Engineer: The target is the Stress responsive A/B Barrel Domain: MSNAPTPGMIHTVYFWLKPSLSEEERADFVRGAEQLGTVPEVLHFYGGAPAATESRDVTDHSFDYSIHLFFENEAAQLAYQLHPIHLKFVDEQAAKFAVVKVFDSKA

The starting nanobody, numbered sequentially, is: ELQLVESGGGLVQAGGSLTVSCAASGDISHIIAMGWSRQAPGKERELVAEISKNGRLFYADTVKGRFTISRDNAKNTLYLQMNSLKPEDTAMYYCAADTYYFDELEIHWGQGTQVTVSG

Computed backbone of the complex, before any changes:
């Protein structure tokens, strides 16, 4: 028996940040990204830099930070995209992005 | 549609100064950064300077201390003040605007303005 909602989708984003950023600017990005977990539609939020796992041909540690957000459905993810907290993150941080890759999967 | 129009290029003597401008018009609401890149004949385009919507500045090492990027938000116009110009600064200078909307990061380019430094 489950007492918690089951997510319908997982929104995963990998960020490569501009190499010219200072450590302070990189830390501010992490602070900003962690605020995304406070959007009401987000069921679960996880963020992190590359883990210190063994380097292998199938392992890509080249990203700077990843976020993983769980939503009930696509409509909830859209509400997140339009939410003031997400808009503030974009406003404050997007100029730091070099590459962004998004993976949306069913849960 | 976002449009970028450069102006102010020309011929200048080594040691001289020049300002190039870039006017942005159309769909400007998603611009997160604007900048200047340059391309000399036979070389790859290189980022010269960039300013984010929040005022963060970047300069290539080859231009630090000589070039100043600035933006007039009221006129949606980007400037590059180039001082102490050298013959190796000769290039086509391109205005770029980075946009970010619904997870899409895109670069929009102007047509370029030629800067030629003689001597």

Analyst: All structures and binding effects here are predicted by computation, not measured.

Engineer: What does I32D do? The binder's Ile32, in CDR1, rests against target Ala94 and Ala95.

Analyst: It ranks far lower than the starting design, our reference, and has no reliable pose. A charge probably suits these two nonpolar side chains poorly.

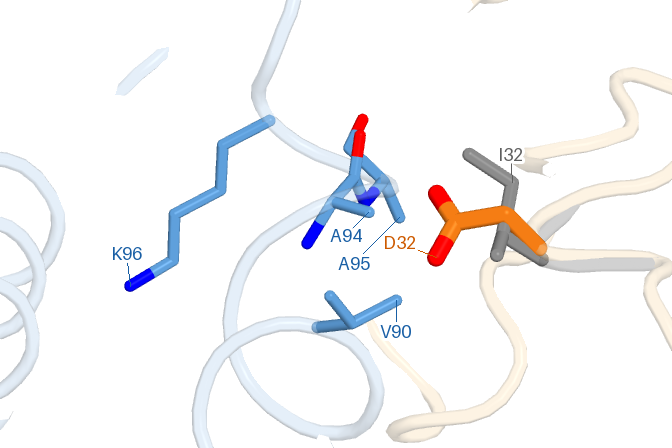
I32D is laid onto the earlier pose near target Ala94 and Ala95, with the old side chain gray, the new one orange and target residues blue. Only one of the repeated predictions is pictured each time, with dashes for its possible hydrogen bonds; a bond that most other predictions lack is treated as absent in the text.

Engineer: And D103M? Asp103, in CDR3, hydrogen-bonds to target Gln81 and touches target Val102.

Analyst: The calculation strongly disfavors it and cannot place the binder with confidence. Methionine likely cannot replace that polar bond.

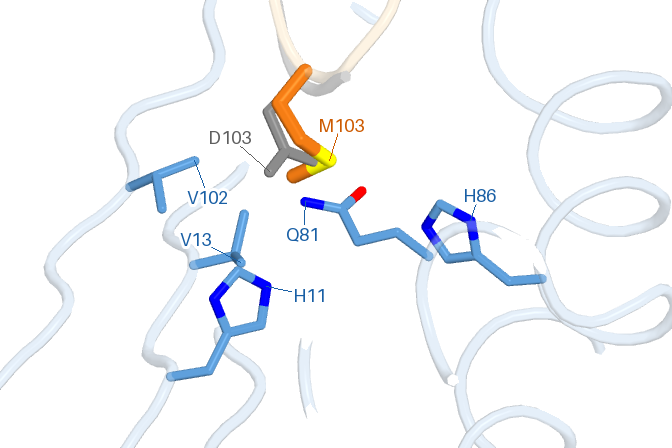
D103M is shown with target Gln81, His86 and Val102.

Engineer: N54K+D103T changes that aspartate along with CDR2's Asn54, which hydrogen-bonds to the target backbone at Asp91 and Glu92.

Analyst: This mutant ranks far lower, and its placement is uncertain. The pair alone cannot tell us which swap is responsible.

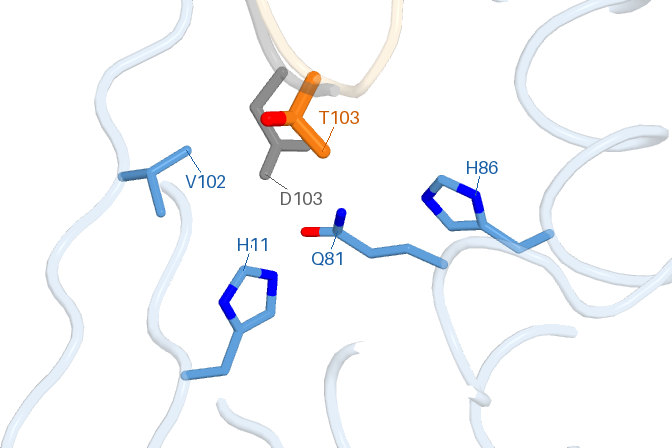
D103T is shown with target His11, Gln81 and Val102.

Engineer: What about N54K by itself, replacing those backbone bonds?

Analyst: It ranks about level with the reference, which stays. Lys54 lies against target Asp91 and forms a salt bridge with it, apparently an even trade. That points to D103T as the trouble in the pair.

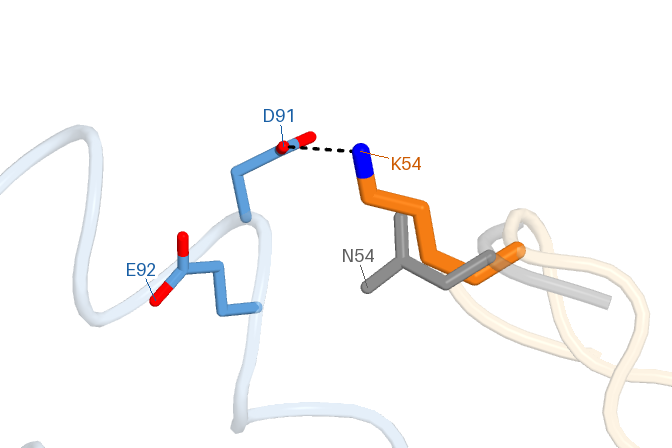
N54K appears beside target Asp91 and Glu92.

Engineer: Y100M+D103E alters Asp103 and CDR3's Tyr100, whose ring meets target Val90, Ala94 and Phe97. How does it fare?

Analyst: It is heavily disfavored, with no dependable pose. Keeping the negative charge is not enough here, though the two swaps' effects cannot be separated.

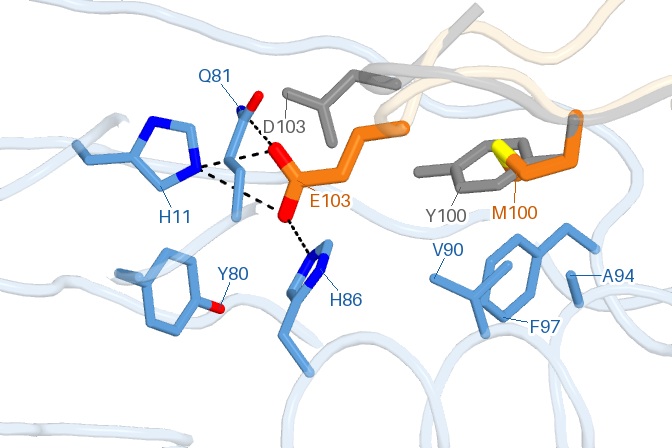
Y100M+D103E is shown with target Gln81, Val90, Ala94 and Phe97.

Engineer: And if only that ring is replaced, in Y100V?

Analyst: The mutant ranks far lower and finds no convincing fit. Valine is hydrophobic but probably too short to span the patch that tyrosine covers.

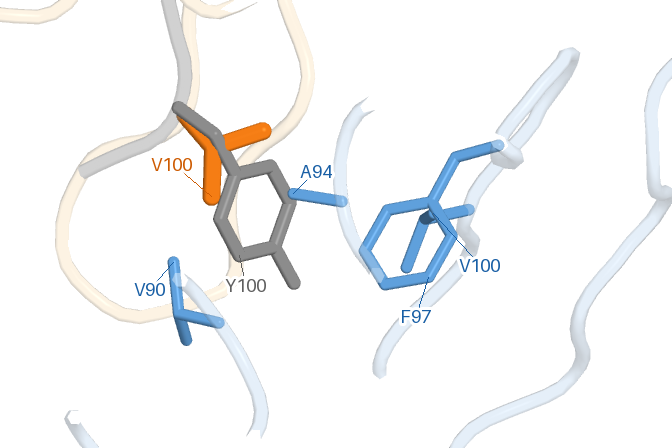
Y100V appears with target Val90, Ala94 and Phe97.

Engineer: In S52P+E106S, CDR2's Ser52 starts out grazing target Ala95, while CDR3's Glu106 has no consistent target contact.

Analyst: The pair is favored by the calculation and becomes the reference. Pro52 still only grazes Ala95 and Ser106 has no steady partner, but binder Asn54 gains a hydrogen bond to target Asp91. Proline may steady the loop, or losing a charge may help; neither swap is isolated.

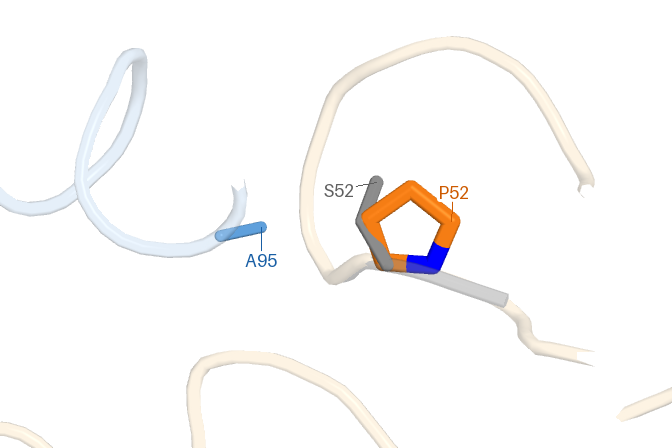
S52P is shown beside target Ala95.

Engineer: What of Y100A+D103G? Binder Tyr100 now also reaches target Val100, and Asp103 still meets target Gln81 and Val102.

Analyst: It ranks far below the new reference, without a trustworthy pose. Stripping both side chains presumably removes nonpolar packing and a hydrogen bond together.

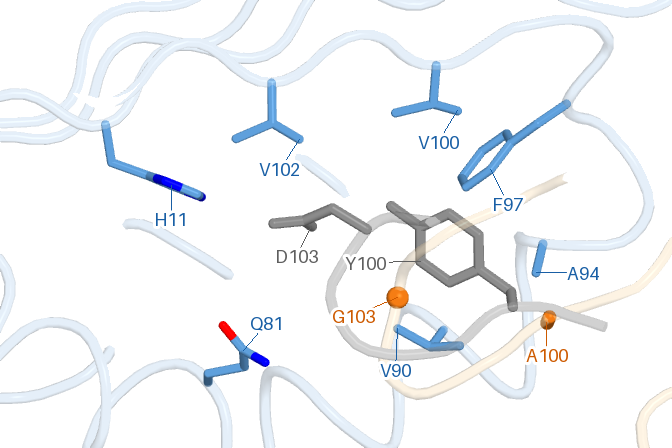
Y100A+D103G appears with target Gln81, Val90, Phe97 and Val102.

Engineer: How about F102P? Phe102, in CDR3, lies against target Leu78, Gln81 and Leu82.

Analyst: It is strongly disfavored, and no clear binding arrangement emerges. Proline removes the aromatic ring from this helical surface and may also distort the loop.

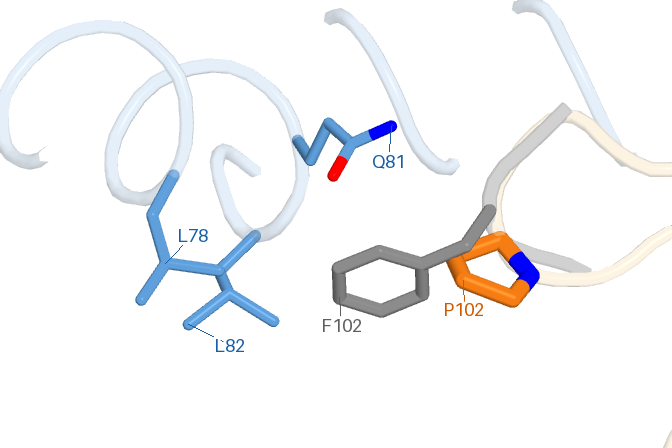
F102P is shown with target Leu78, Gln81 and Leu82.

Engineer: D103S puts a small polar residue where aspartate bonds to target Gln81. What happens?

Analyst: It ranks lower. Ser103 only brushes target Gln81, Val100 and Val102, suggesting that its hydroxyl cannot stand in for the carboxylate.

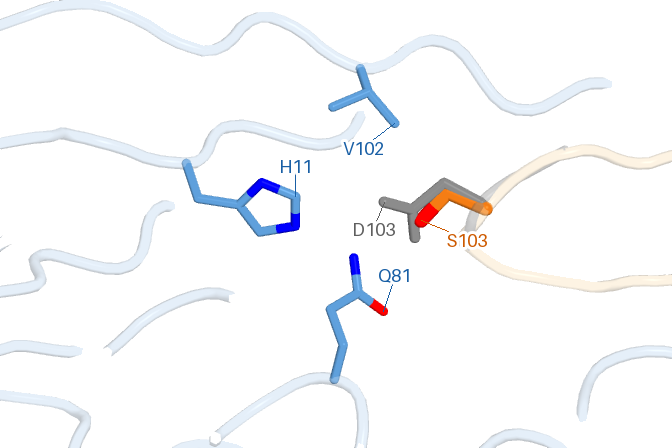
D103S appears with target His11, Gln81 and Val102.

Engineer: And R56Y? Arg56, in CDR2, forms a salt bridge with target Glu25.

Analyst: The calculation disfavors it. Tyr56 leans on Glu25 without pairing with its charge, which is the likely cost. Binder Tyr100 also loses contact with target Val100.

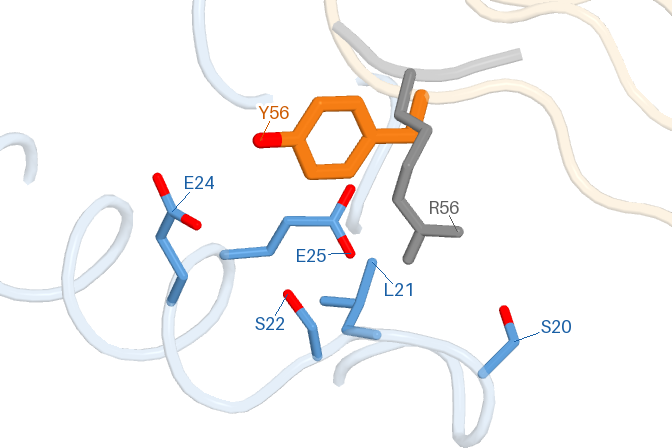
R56Y is shown with target Ser20, Leu21 and Glu25.

Engineer: What does P52L do, given proline's faint contact with target Ala95?

Analyst: This mutant ranks lower. Leu52 packs against target Lys18 and Ala95, but binder Asn54 loses its hydrogen bonds to target Asp91. The added packing apparently does not repay that loss.

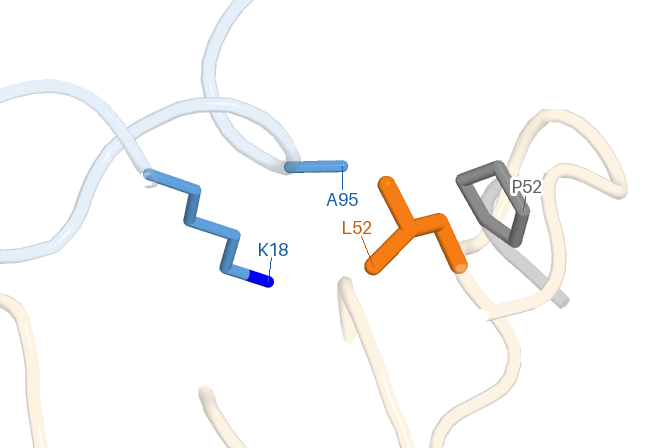
P52L appears beside target Lys18 and Ala95.

Engineer: And P52W, replacing the same proline near target Ala95?

Analyst: It ranks higher and is carried forward as the reference. Trp52 contacts target Leu21, Ala95 and Lys96. Binder Asn54 again loses its bonds to Asp91, and Tyr100 loses target Val100. The broad indole reaches residues that leucine does not, which plausibly outweighs those losses.

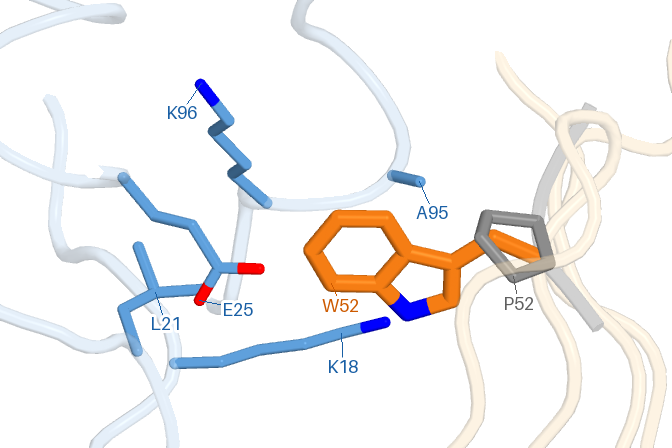
P52W is shown with target Leu21, Ala95 and Lys96.

Engineer: A33G+D103T changes CDR1's Ala33, which skims target Lys18, and Asp103, still against target Gln81 and Val102.

Analyst: The pair is sharply disfavored. Gly33 has no lasting contact, and Thr103 hardly reaches Gln81. Binder Lys53 loses its salt bridge to target Asp91, and binder Phe102 loses target Leu78. Earlier mutants make D103T the suspect, but glycine may contribute.

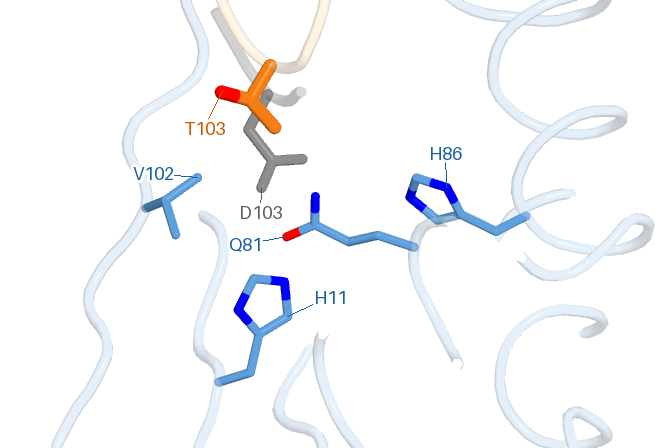
D103T appears with target Gln81, His86 and Val102.

Engineer: What about F102N, where the ring covers target Leu78, Gln81 and Leu82?

Analyst: It ranks lower. Asn102 keeps just a light touch on Gln81. A small polar amide is probably a poor partner for the two leucines.

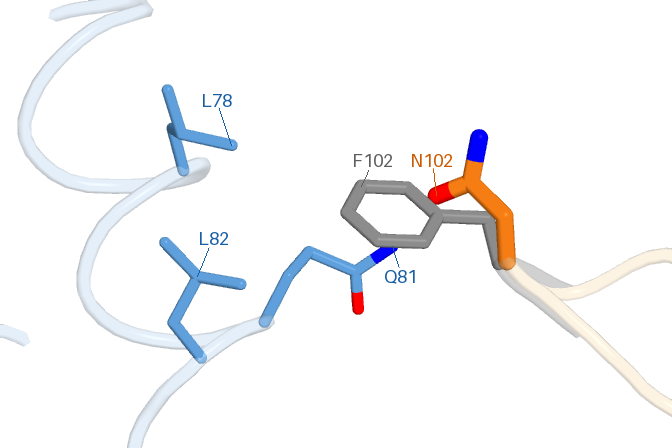
F102N is shown with target Leu78, Gln81 and Leu82.

Engineer: Leu105, in CDR3, sits against target Phe97 and Ala98. How does L105V compare?

Analyst: It is disfavored by the calculation. Val105 keeps Phe97 but trades Ala98 for target Val100, while binder Phe102 loses target Leu82. The shorter side chain may shift the loop.

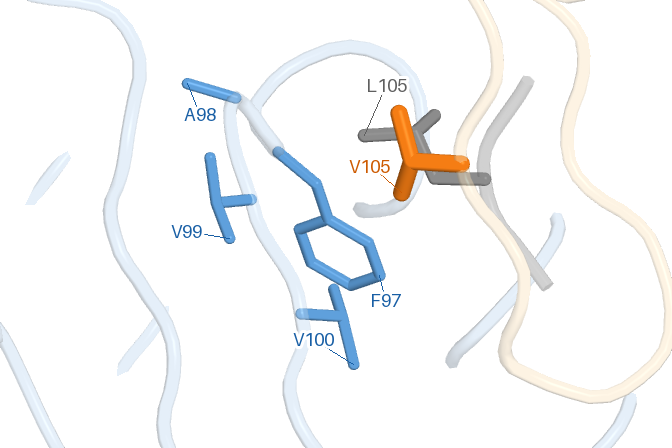
L105V appears with target Phe97, Ala98 and Val100.

Engineer: And L105Y, against that same pair, Phe97 and Ala98?

Analyst: That ranks far lower. Yet Tyr105 keeps both contacts and hydrogen-bonds to the backbone of Phe97, and binder Glu50 gains packing against target Lys18. The contacts do not explain the drop.

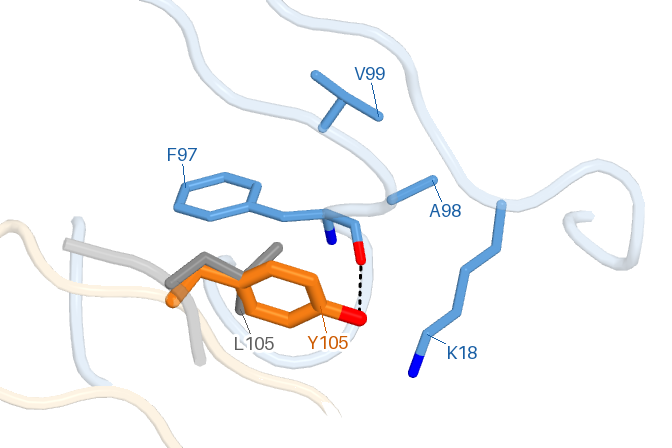
L105Y is shown with target Lys18, Phe97 and Ala98.

Engineer: L105I offers Phe97 and Ala98 an isomer of leucine. What is the result?

Analyst: It ranks lower than the reference. Ile105 touches target Phe97, Val99 and Val100, but no longer Ala98. Taken with valine and tyrosine, this suggests that shape matters here beyond hydrophobicity.

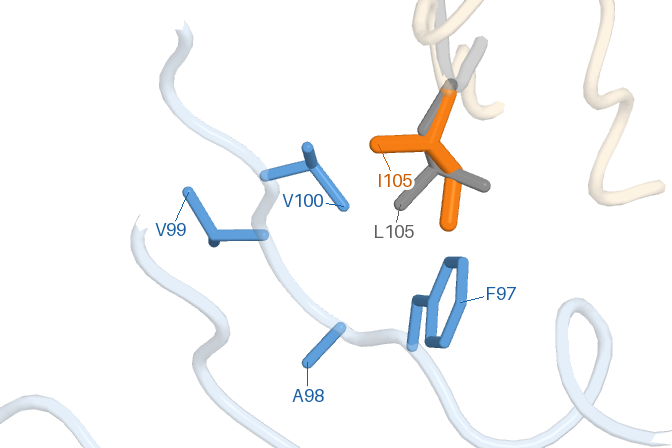
L105I appears with target Phe97, Ala98, Val99 and Val100.

Engineer: What does I32V do, where isoleucine meets target Ala94 and Ala95?

Analyst: It is favored by the calculation and becomes the reference. Val32 touches the same alanines, so the contacts offer no clear explanation. A smaller side chain that stays nonpolar, unlike aspartate, may fit more comfortably.

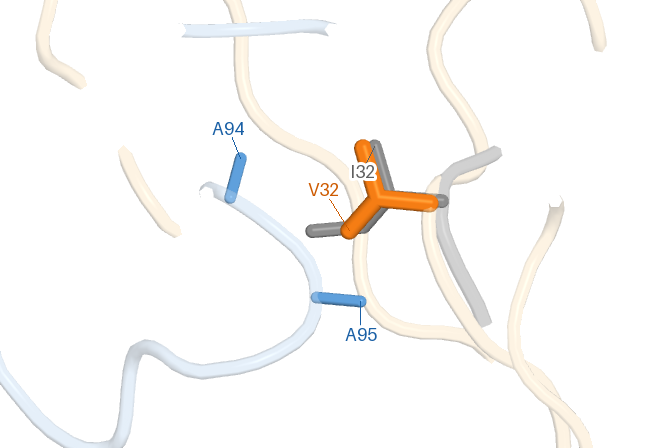
I32V is shown beside target Ala94 and Ala95.

Engineer: Which design comes out best overall?

Analyst: The one carrying I32V+S52W+E106S, with position 52 reached by way of proline. It ranks far higher than the start, and its interface is predicted with confidence. Its sequence is: ELQLVESGGGLVQAGGSLTVSCAASGDISHIVAMGWSRQAPGKERELVAEIWKNGRLFYADTVKGRFTISRDNAKNTLYLQMNSLKPEDTAMYYCAADTYYFDELSIHWGQGTQVTVSG

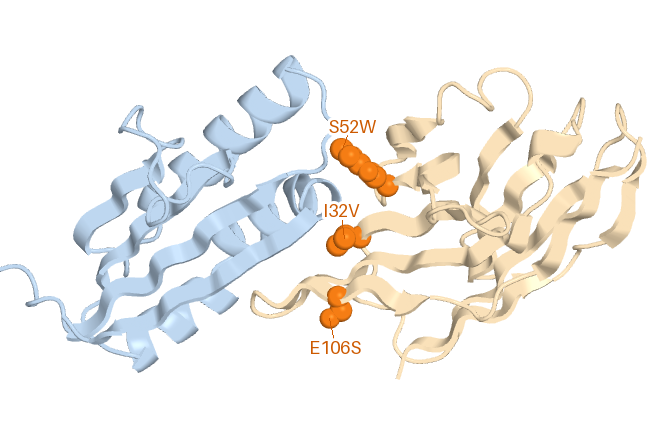
The whole final complex shows the target in pale blue and the binder in pale orange, with the side chains of I32V+S52W+E106S as orange spheres.

Engineer: So what does this target want from a binder?

Analyst: The predictions favor keeping the packing residues of CDR3: aromatic Tyr100 on target Val90, Ala94 and Phe97, aromatic Phe102 on target Leu78, Gln81 and Leu82, and leucine specifically at 105, against target Phe97 and Ala98. Among them, Asp103 supplies a hydrogen bond to target Gln81, and every mutant that replaces it ranks lower.

Around target Ala95, they favor a compact, nonpolar valine at binder position 32 and a broad tryptophan at 52. Complementary charges complete the modelled interface: binder Arg56 pairs with target Glu25, binder Lys53 with target Asp91, and binder Glu50 and Asp98 with target Lys18, although only Arg56 is tested by a swap.

The predictions argue against a negative charge at 32, leucine at 52, tyrosine at 56, giving up the aromatic rings at 100 and 102, and even conservative-looking swaps at 105. Extra contacts alone do not guarantee better predicted binding.